The target was a UspA-like universal stress protein from Halovivax.

Target sequence: MYDAILAATDGSDGAAAALEHAIALGETTGATVHVVTVVESTDNPMKFGTAEVDELNRAAEEIVDEIVDAYDGEGVDITGDVRRGRPSEALRAYAEEADVDLIVVGERGAGGVAGALLGSTADRLSRTATVPVTVVPVEAE

Starting nanobody (VHH), numbered sequentially along the chain: QVQLVESGGGLVQVGGSLRLSCVVSGSVRRVITVGWYRQAPGKRREMVADITRSGFLIYAGSVKGRFTISRDNAKKTSYLQMNNVKPEDTGVYYCRLWLLRIYWGQGTQVTVSS

Folding the sequences together gives this model.
């Protein structure tokens, strides 16, 4: 039984599959689904790089809000958040803060709106997370 | 069930304009985004422009100020207006629809020549 499920998304095919799986689990178990997007920040402290990260963060917030709105009133408790940093570290921190019982991520999916890297993130999470991690495969059709 | 058909691709001169269309057929519910992606030879598919259900516009930095995404909900059609095109805009342009799952069109070729 799960009370809180973390679904990591970057808008890729893999992240969409992961989200669909997490939503189905939330509907079945009554768990709250936390949709979290991590905007990987550059290590460039220049003002120009900061402005680009701020735009990506705003876009990520809009996407997360649209996902939450799409599922509003659909028999699942859903909430969204956007974090900055290294994806695996940010997701682990979120899971601890929110007492998440399960982390759901896609098998792969680089190149989404937030630009997160799912393959290496899933690998790192599986080694460092203190809760179960489910990696959802990408299936066309 | 859901199908996406792109049109409007072709040859365009540097500095010229081209308008791509994507018609969505089938039942569409819980749309998160509709948008345009492109793939140049030997490169990964990249986002060009997206529009959320509420109308928030997202553009790749490389096309900002030159391309405009829009939609006509009555016709179930999205548009990508490409102005001041450059050689690096050459590629196959795909319509993308994100519901619960992501759907892609077959792609339409855009070639920019001098």
């Amino acid at each position: 039984m799960y009370d809180a499920i973390l679904a990591a998304t970057d808008g890729s095919d893999g992240a969409a599959a992961a989200l669909e799986h997490a939503i189905a689990l939330g509907e079945t178990t009554g768990a709250t689904v936390h949709v979290v997007t991590v905007v990987e920040s550059t290590d460039n402290p220049m003002k120009f790089g900061t402005a680009e990260v701020d735009e990506l963060n705003r876009a990520a917030e809009e996407i997360v809000d649209e996902i939450v709105d799409a599922y509003d009133g659909e028999g699942v408790d859903i909430t969204g958040d956007v974090r900055r940093g290294r994806p695996s570290e940010a997701l682990r921190a979120y899971a601890e803060e929110a007492d998440v019982d399960l982390i759901v991520v896609g098998e792969r999916g680089a190149g989404g709106v937030a630009g997160a890297l799912l393959g290496s993130t899933a690998d790192r999470l599986s080694r460092t997370a203190t809760v179960p991690v489910t990696v959802v495969p990408v299936e066309a059709e | 069930q859901v199908q996406l058909v792109e049109s409007g691709g072709g040859l365009v001169q540097v500095g010229g304009s081209l308008r791509l269309s994507c018609v969505v057929s089938g039942s569409v519910r819980r749309v998160i985004t509709v948008g345009w992606y492109r793939q140049a030879p030997g490169k990964r598919r990249e986002m060009v422009a997206d529009i959320t259900r509420s109308g928030f516009l997202i553009y790749a930095g490389s096309v900002k100020g030159r391309f405009t995404i829009s939609r006509d909900n009555a016709k179930k059609t999205s548009y990508l207006q490409m102005n001041n095109v450059k050689p690096e805009d050459t590629g196959v342009y795909y319509c993308r629809l994100w519901l619960l799952r992501i759907y892609w069109g077959q792609g339409t070729q855009v070639t920019v020549s001098s």

All structures and binding outcomes described here were predicted by computation, and none was measured in an experiment.

The first design combined F56L in CDR2 with R96K in CDR3, and its predicted affinity was lower than that of the starting nanobody. Binder F56 had rested against target helix residues A59 and E62, while R96 had hydrogen-bonded to the backbone of target loop residue G11. The variant could not be placed reliably, and the effects of the smaller hydrophobic group and the lost guanidinium could not be separated.

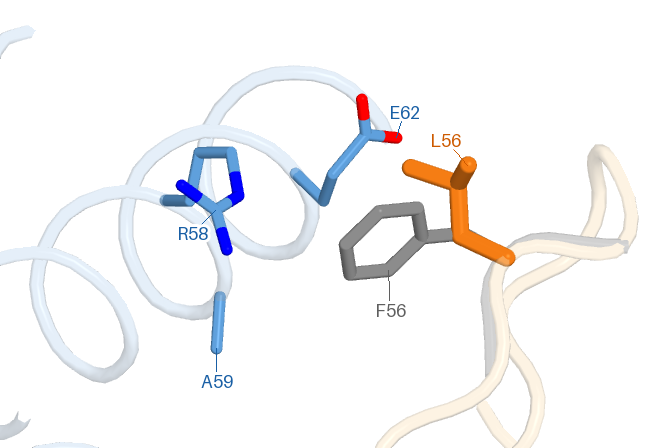
F56L, overlaid on the earlier pose near target R58, A59 and E62, with the old side chain gray, the new one orange and target residues blue. The close-ups each come from a single predicted structure, whose polar contacts are dashed; some don't hold up in repeat predictions, and the text doesn't count them.

T52H/R96H also lowered predicted affinity relative to the start. Histidines replaced a small CDR2 residue lying against target E66 and the arginine that reached target G11. The rings may have fitted poorly, but no dependable bound structure emerged to show this.

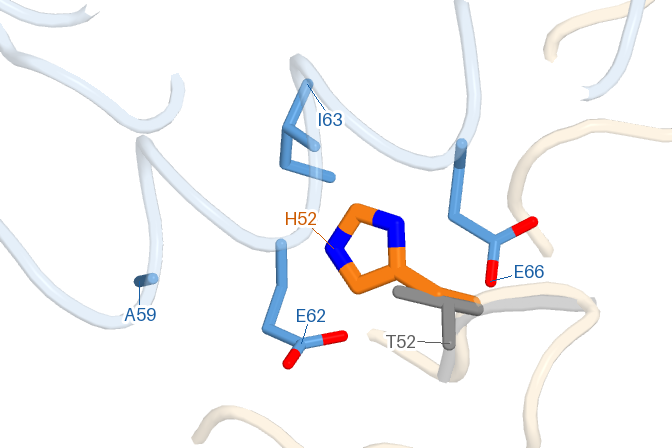
T52H, superimposed on the earlier pose beside target A59, E62, I63 and E66.

With R30G/S54N, predicted affinity again fell below that of the starting nanobody. In CDR1, R30 had formed a salt bridge with target E74, and in CDR2, S54 had hydrogen-bonded to target E66. Glycine removed a charge and asparagine enlarged a compact polar site, but the variant's placement was uncertain and neither change could be singled out.

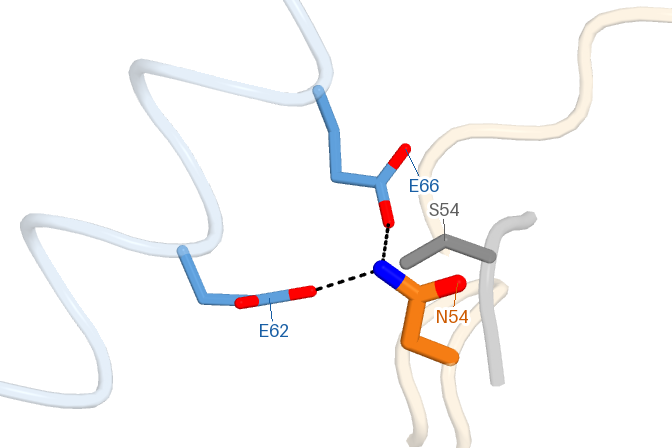
S54N beside target E62 and E66.

L100R, in CDR3, gave a much higher predicted affinity and was carried forward. Leucine had lain against target Y71. Arginine preserved that contact and added a salt bridge to target E74, suggesting that a long side chain with a positive tip suited this tyrosine and its acidic surroundings.

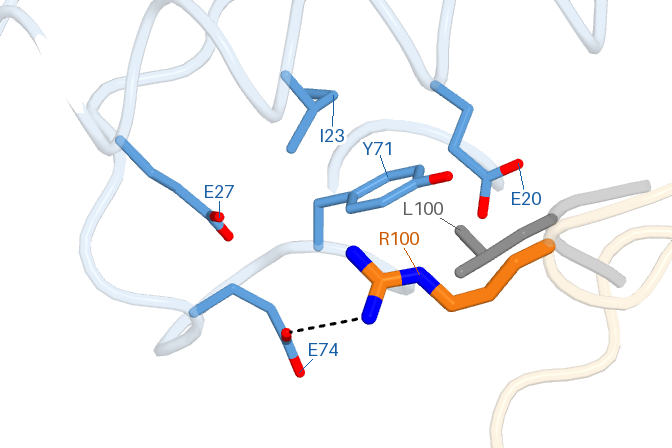
L100R among target E20, I23, E27, Y71 and E74.

On this background, R30Y left predicted affinity about the same and was not kept. Arginine had bridged to target E74 and hydrogen-bonded to the backbone of target A70, whereas tyrosine only grazed A70. Binder I32 also lost its contact with target E66. The interactions of R30 therefore appeared dispensable here.

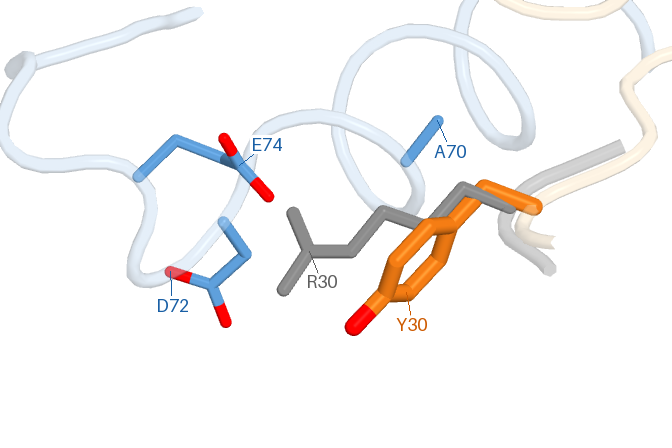
R30Y near target A70, D72 and E74.

Predicted affinity was far lower with F56H than in the best design so far. Phenylalanine had covered target R58, A59 and E62, but histidine no longer reached R58. Nearby, the packing of binder T52 and a hydrogen bond from S54 shifted from target E66 to E62. The smaller, more polar ring probably seated CDR2 less well on the helix.

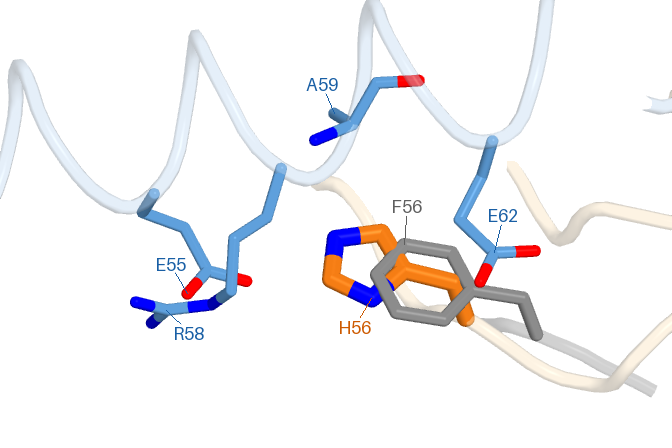
F56H with target E55, R58, A59 and E62.

The CDR2 change R53V lowered predicted affinity. Arginine had lain along target E66 and formed a salt bridge with it, while the short, uncharged valine scarcely reached it. A new contact between binder R44 and target G112 apparently did not compensate.

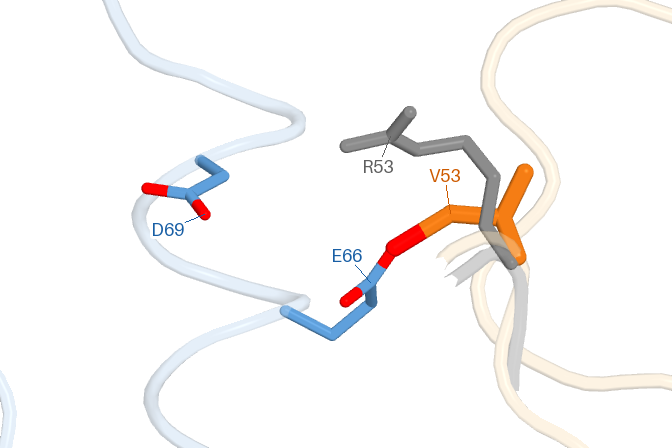
R53V beside target E66 and D69.

F56D produced a large drop in predicted affinity. It exchanged the ring spanning target R58, A59 and E62 for a short carboxylate. No reliable complex was obtained, although lost packing and repulsion from E62 were plausible causes.

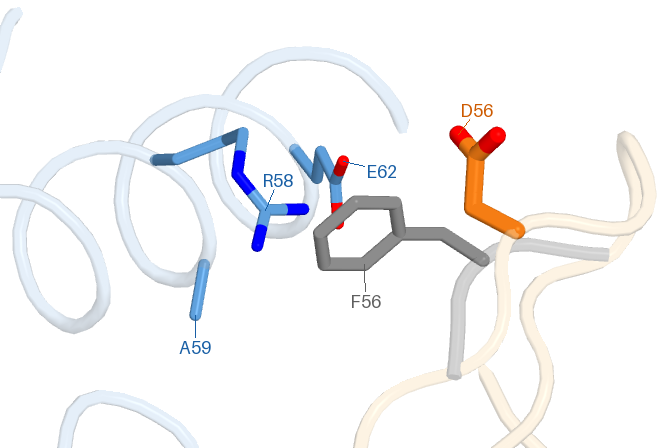
F56D near target R58, A59 and E62.

The R30Y/I58T design had a much lower predicted affinity than the best design so far. Besides replacing the arginine at target A70 and E74, it put a smaller, polar residue where I58 of CDR2 had met target A59 and I63. Its binding geometry was unresolved. Because R30Y alone had made little difference, the loss pointed to I58T and a need for hydrophobic contact there.

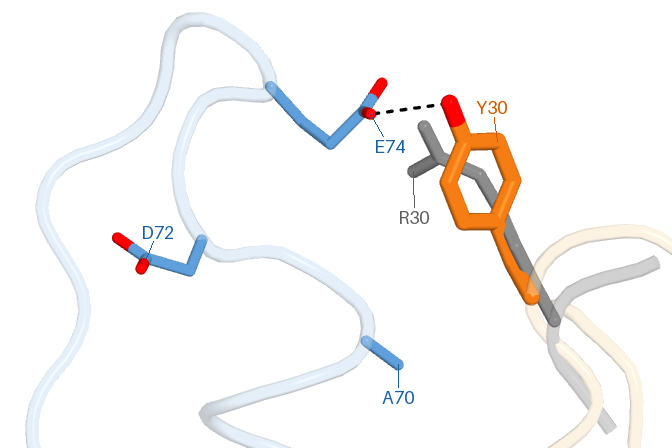
R30Y with target A70, D72 and E74.

R30N/L99G raised predicted affinity, and both changes joined L100R in the best design so far. Asparagine retained the hydrogen bond to the backbone of target A70, while binder R29 took over the salt bridge to target E74. Position 99 in CDR3 made no persistent target contact as either leucine or glycine. Glycine may have eased the loop's conformation, but the contacts did not clearly explain the gain or assign it to either change.

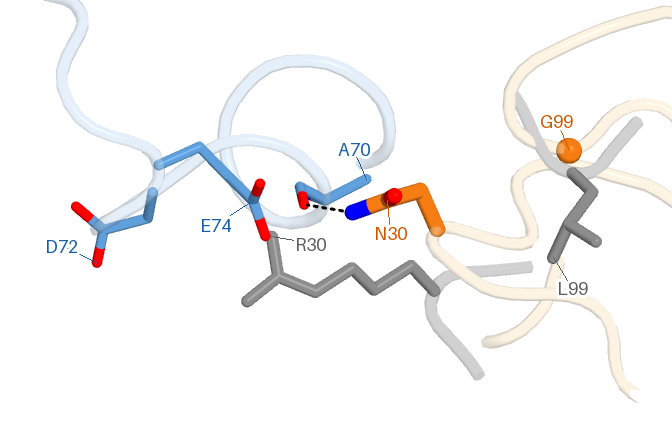
R30N/L99G, shown with target A70, D72 and E74.

Adding R101Y in CDR3 made predicted affinity higher still, and it too was retained. Although R101 had paired with target E20 in the starting complex, it had no stable partner by this stage. Tyrosine settled against E20, probably offering a broader, less mobile packing surface.

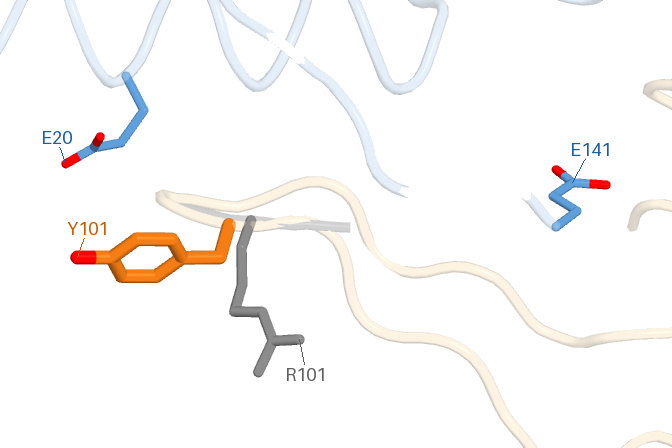
R101Y with target E20 and E141.

For W98Y/I102M, both in CDR3, predicted affinity was far lower than for the best design so far. Tryptophan had spanned target G11, A16, I63 and I67, and isoleucine had touched target D13 and A16. Each replacement contacted only A16, and target D13 lost its salt bridge to binder R96 and its hydrogen bond to framework residue W104. The large indole seemed well suited to this mostly nonpolar site, although neither change was tested alone.

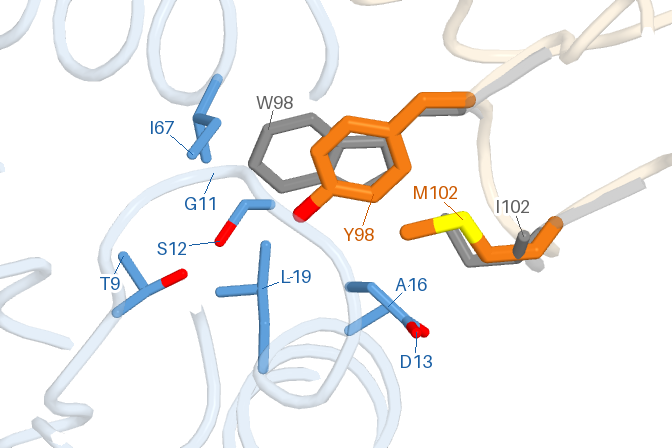
W98Y/I102M among target G11, D13, A16 and I67.

Y101K gave a lower predicted affinity. Lysine made no lasting contact where tyrosine had met target E20, and binder W104 stopped packing against target D13, though binder R100 gained a salt bridge to target E74. Like the earlier arginine, lysine suggested that a flexible positive side chain was less useful here than a ring, even beside a glutamate.

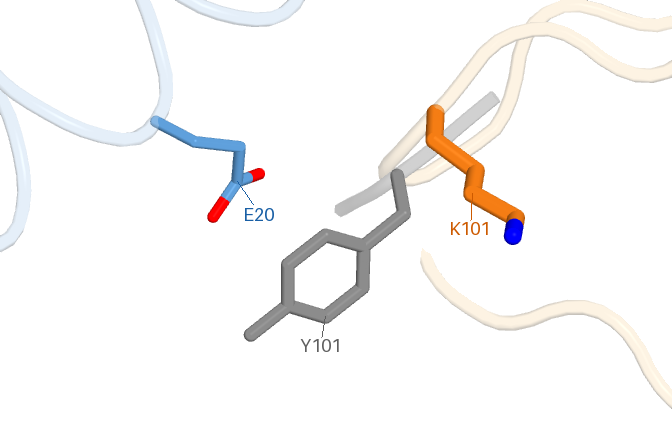
Y101K beside target E20.

Predicted affinity also declined with I32V/S54T. In CDR1, valine touched target E66 and I67 as isoleucine had. Threonine still hydrogen-bonded to target E66 and now packed against it, but lacked the backbone hydrogen bond seen with serine. Either that loss or the smaller hydrophobic side chain at position 32 could have contributed.

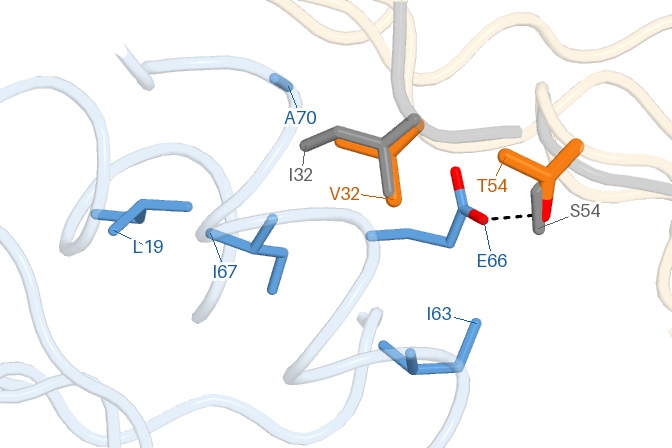
I32V/S54T among target L19, I63, E66, I67 and A70.

D50E/F56E, in CDR2, sharply lowered predicted affinity. Binder D50 had only brushed target V113, whereas F56 had lain against target A59 and E62. The variant had no trustworthy placement. The result resembled that of F56D, consistent with an acid being unsuitable at position 56, but a contribution from D50E could not be excluded.

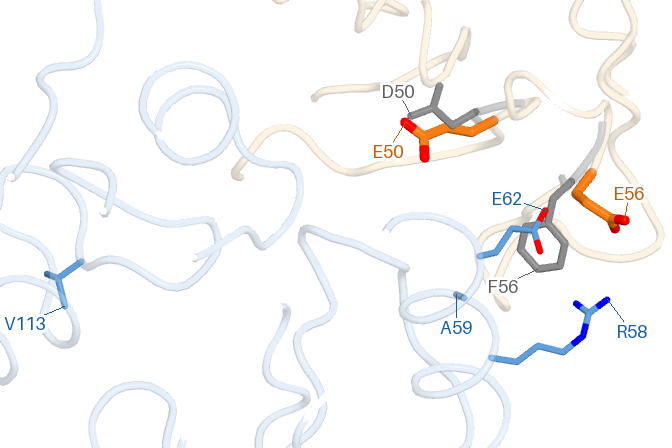
D50E/F56E with target R58, A59, E62 and V113.

With S54P/R96T, predicted affinity was much lower than in the best design so far. S54 had hydrogen-bonded to target E66, and R96 had engaged the target's G11 backbone and D13 carboxylate. Proline lacks both a hydroxyl and a backbone NH, and threonine lacks arginine's reach and charge. Either could have mattered, and the bound arrangement remained uncertain.

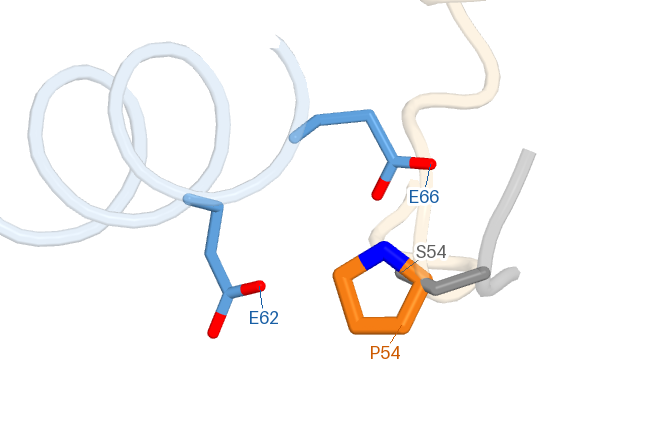
S54P, overlaid on the earlier pose beside target E62 and E66.

The best design overall carried R30N/L99G/L100R/R101Y, with a confidently modelled interface and a far higher predicted affinity than the starting nanobody.

Final sequence: QVQLVESGGGLVQVGGSLRLSCVVSGSVRNVITVGWYRQAPGKRREMVADITRSGFLIYAGSVKGRFTISRDNAKKTSYLQMNNVKPEDTGVYYCRLWGRYIYWGQGTQVTVSS

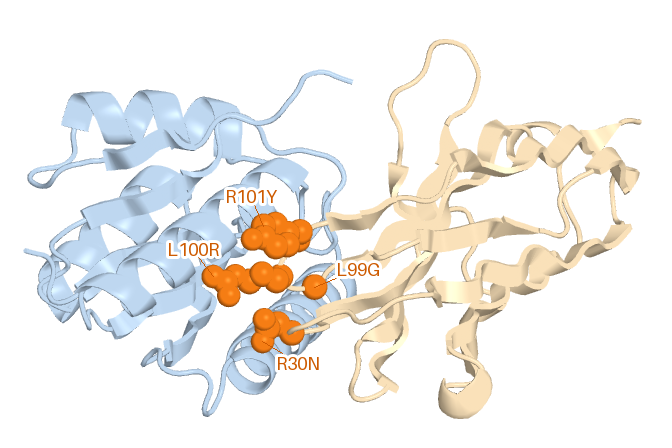
The whole final complex, with the target pale blue, the binder pale orange and side chains that differ from the start as orange spheres.

Taken together, the predictions favored a binder that covered the target's nonpolar helical surface and paired with the acids around it. Packing came from large aromatics at binder W98 and F56, supported by I32, I58 and I102. Among the charged residues, binder R53 paired with target E66, R96 with D13 and K64 with E55. Binder R100 lay against target Y71 and, in the final complex, bridged to E20 and E27 rather than E74. Small polar side chains at binder 52 and 54 fitted beside target E66, asparagine sufficed at binder 30 alongside glycine at 99, and tyrosine was preferred to arginine or lysine at 101.

The predictions argued most directly against polar or acidic replacements for F56 and against a short, neutral residue in place of R53. Paired changes also cautioned, less conclusively, against shrinking I58 or W98 and against replacing S54 or R96. Even on this acidic target, positive charge appeared useful only where the side chain could hold a steady partner.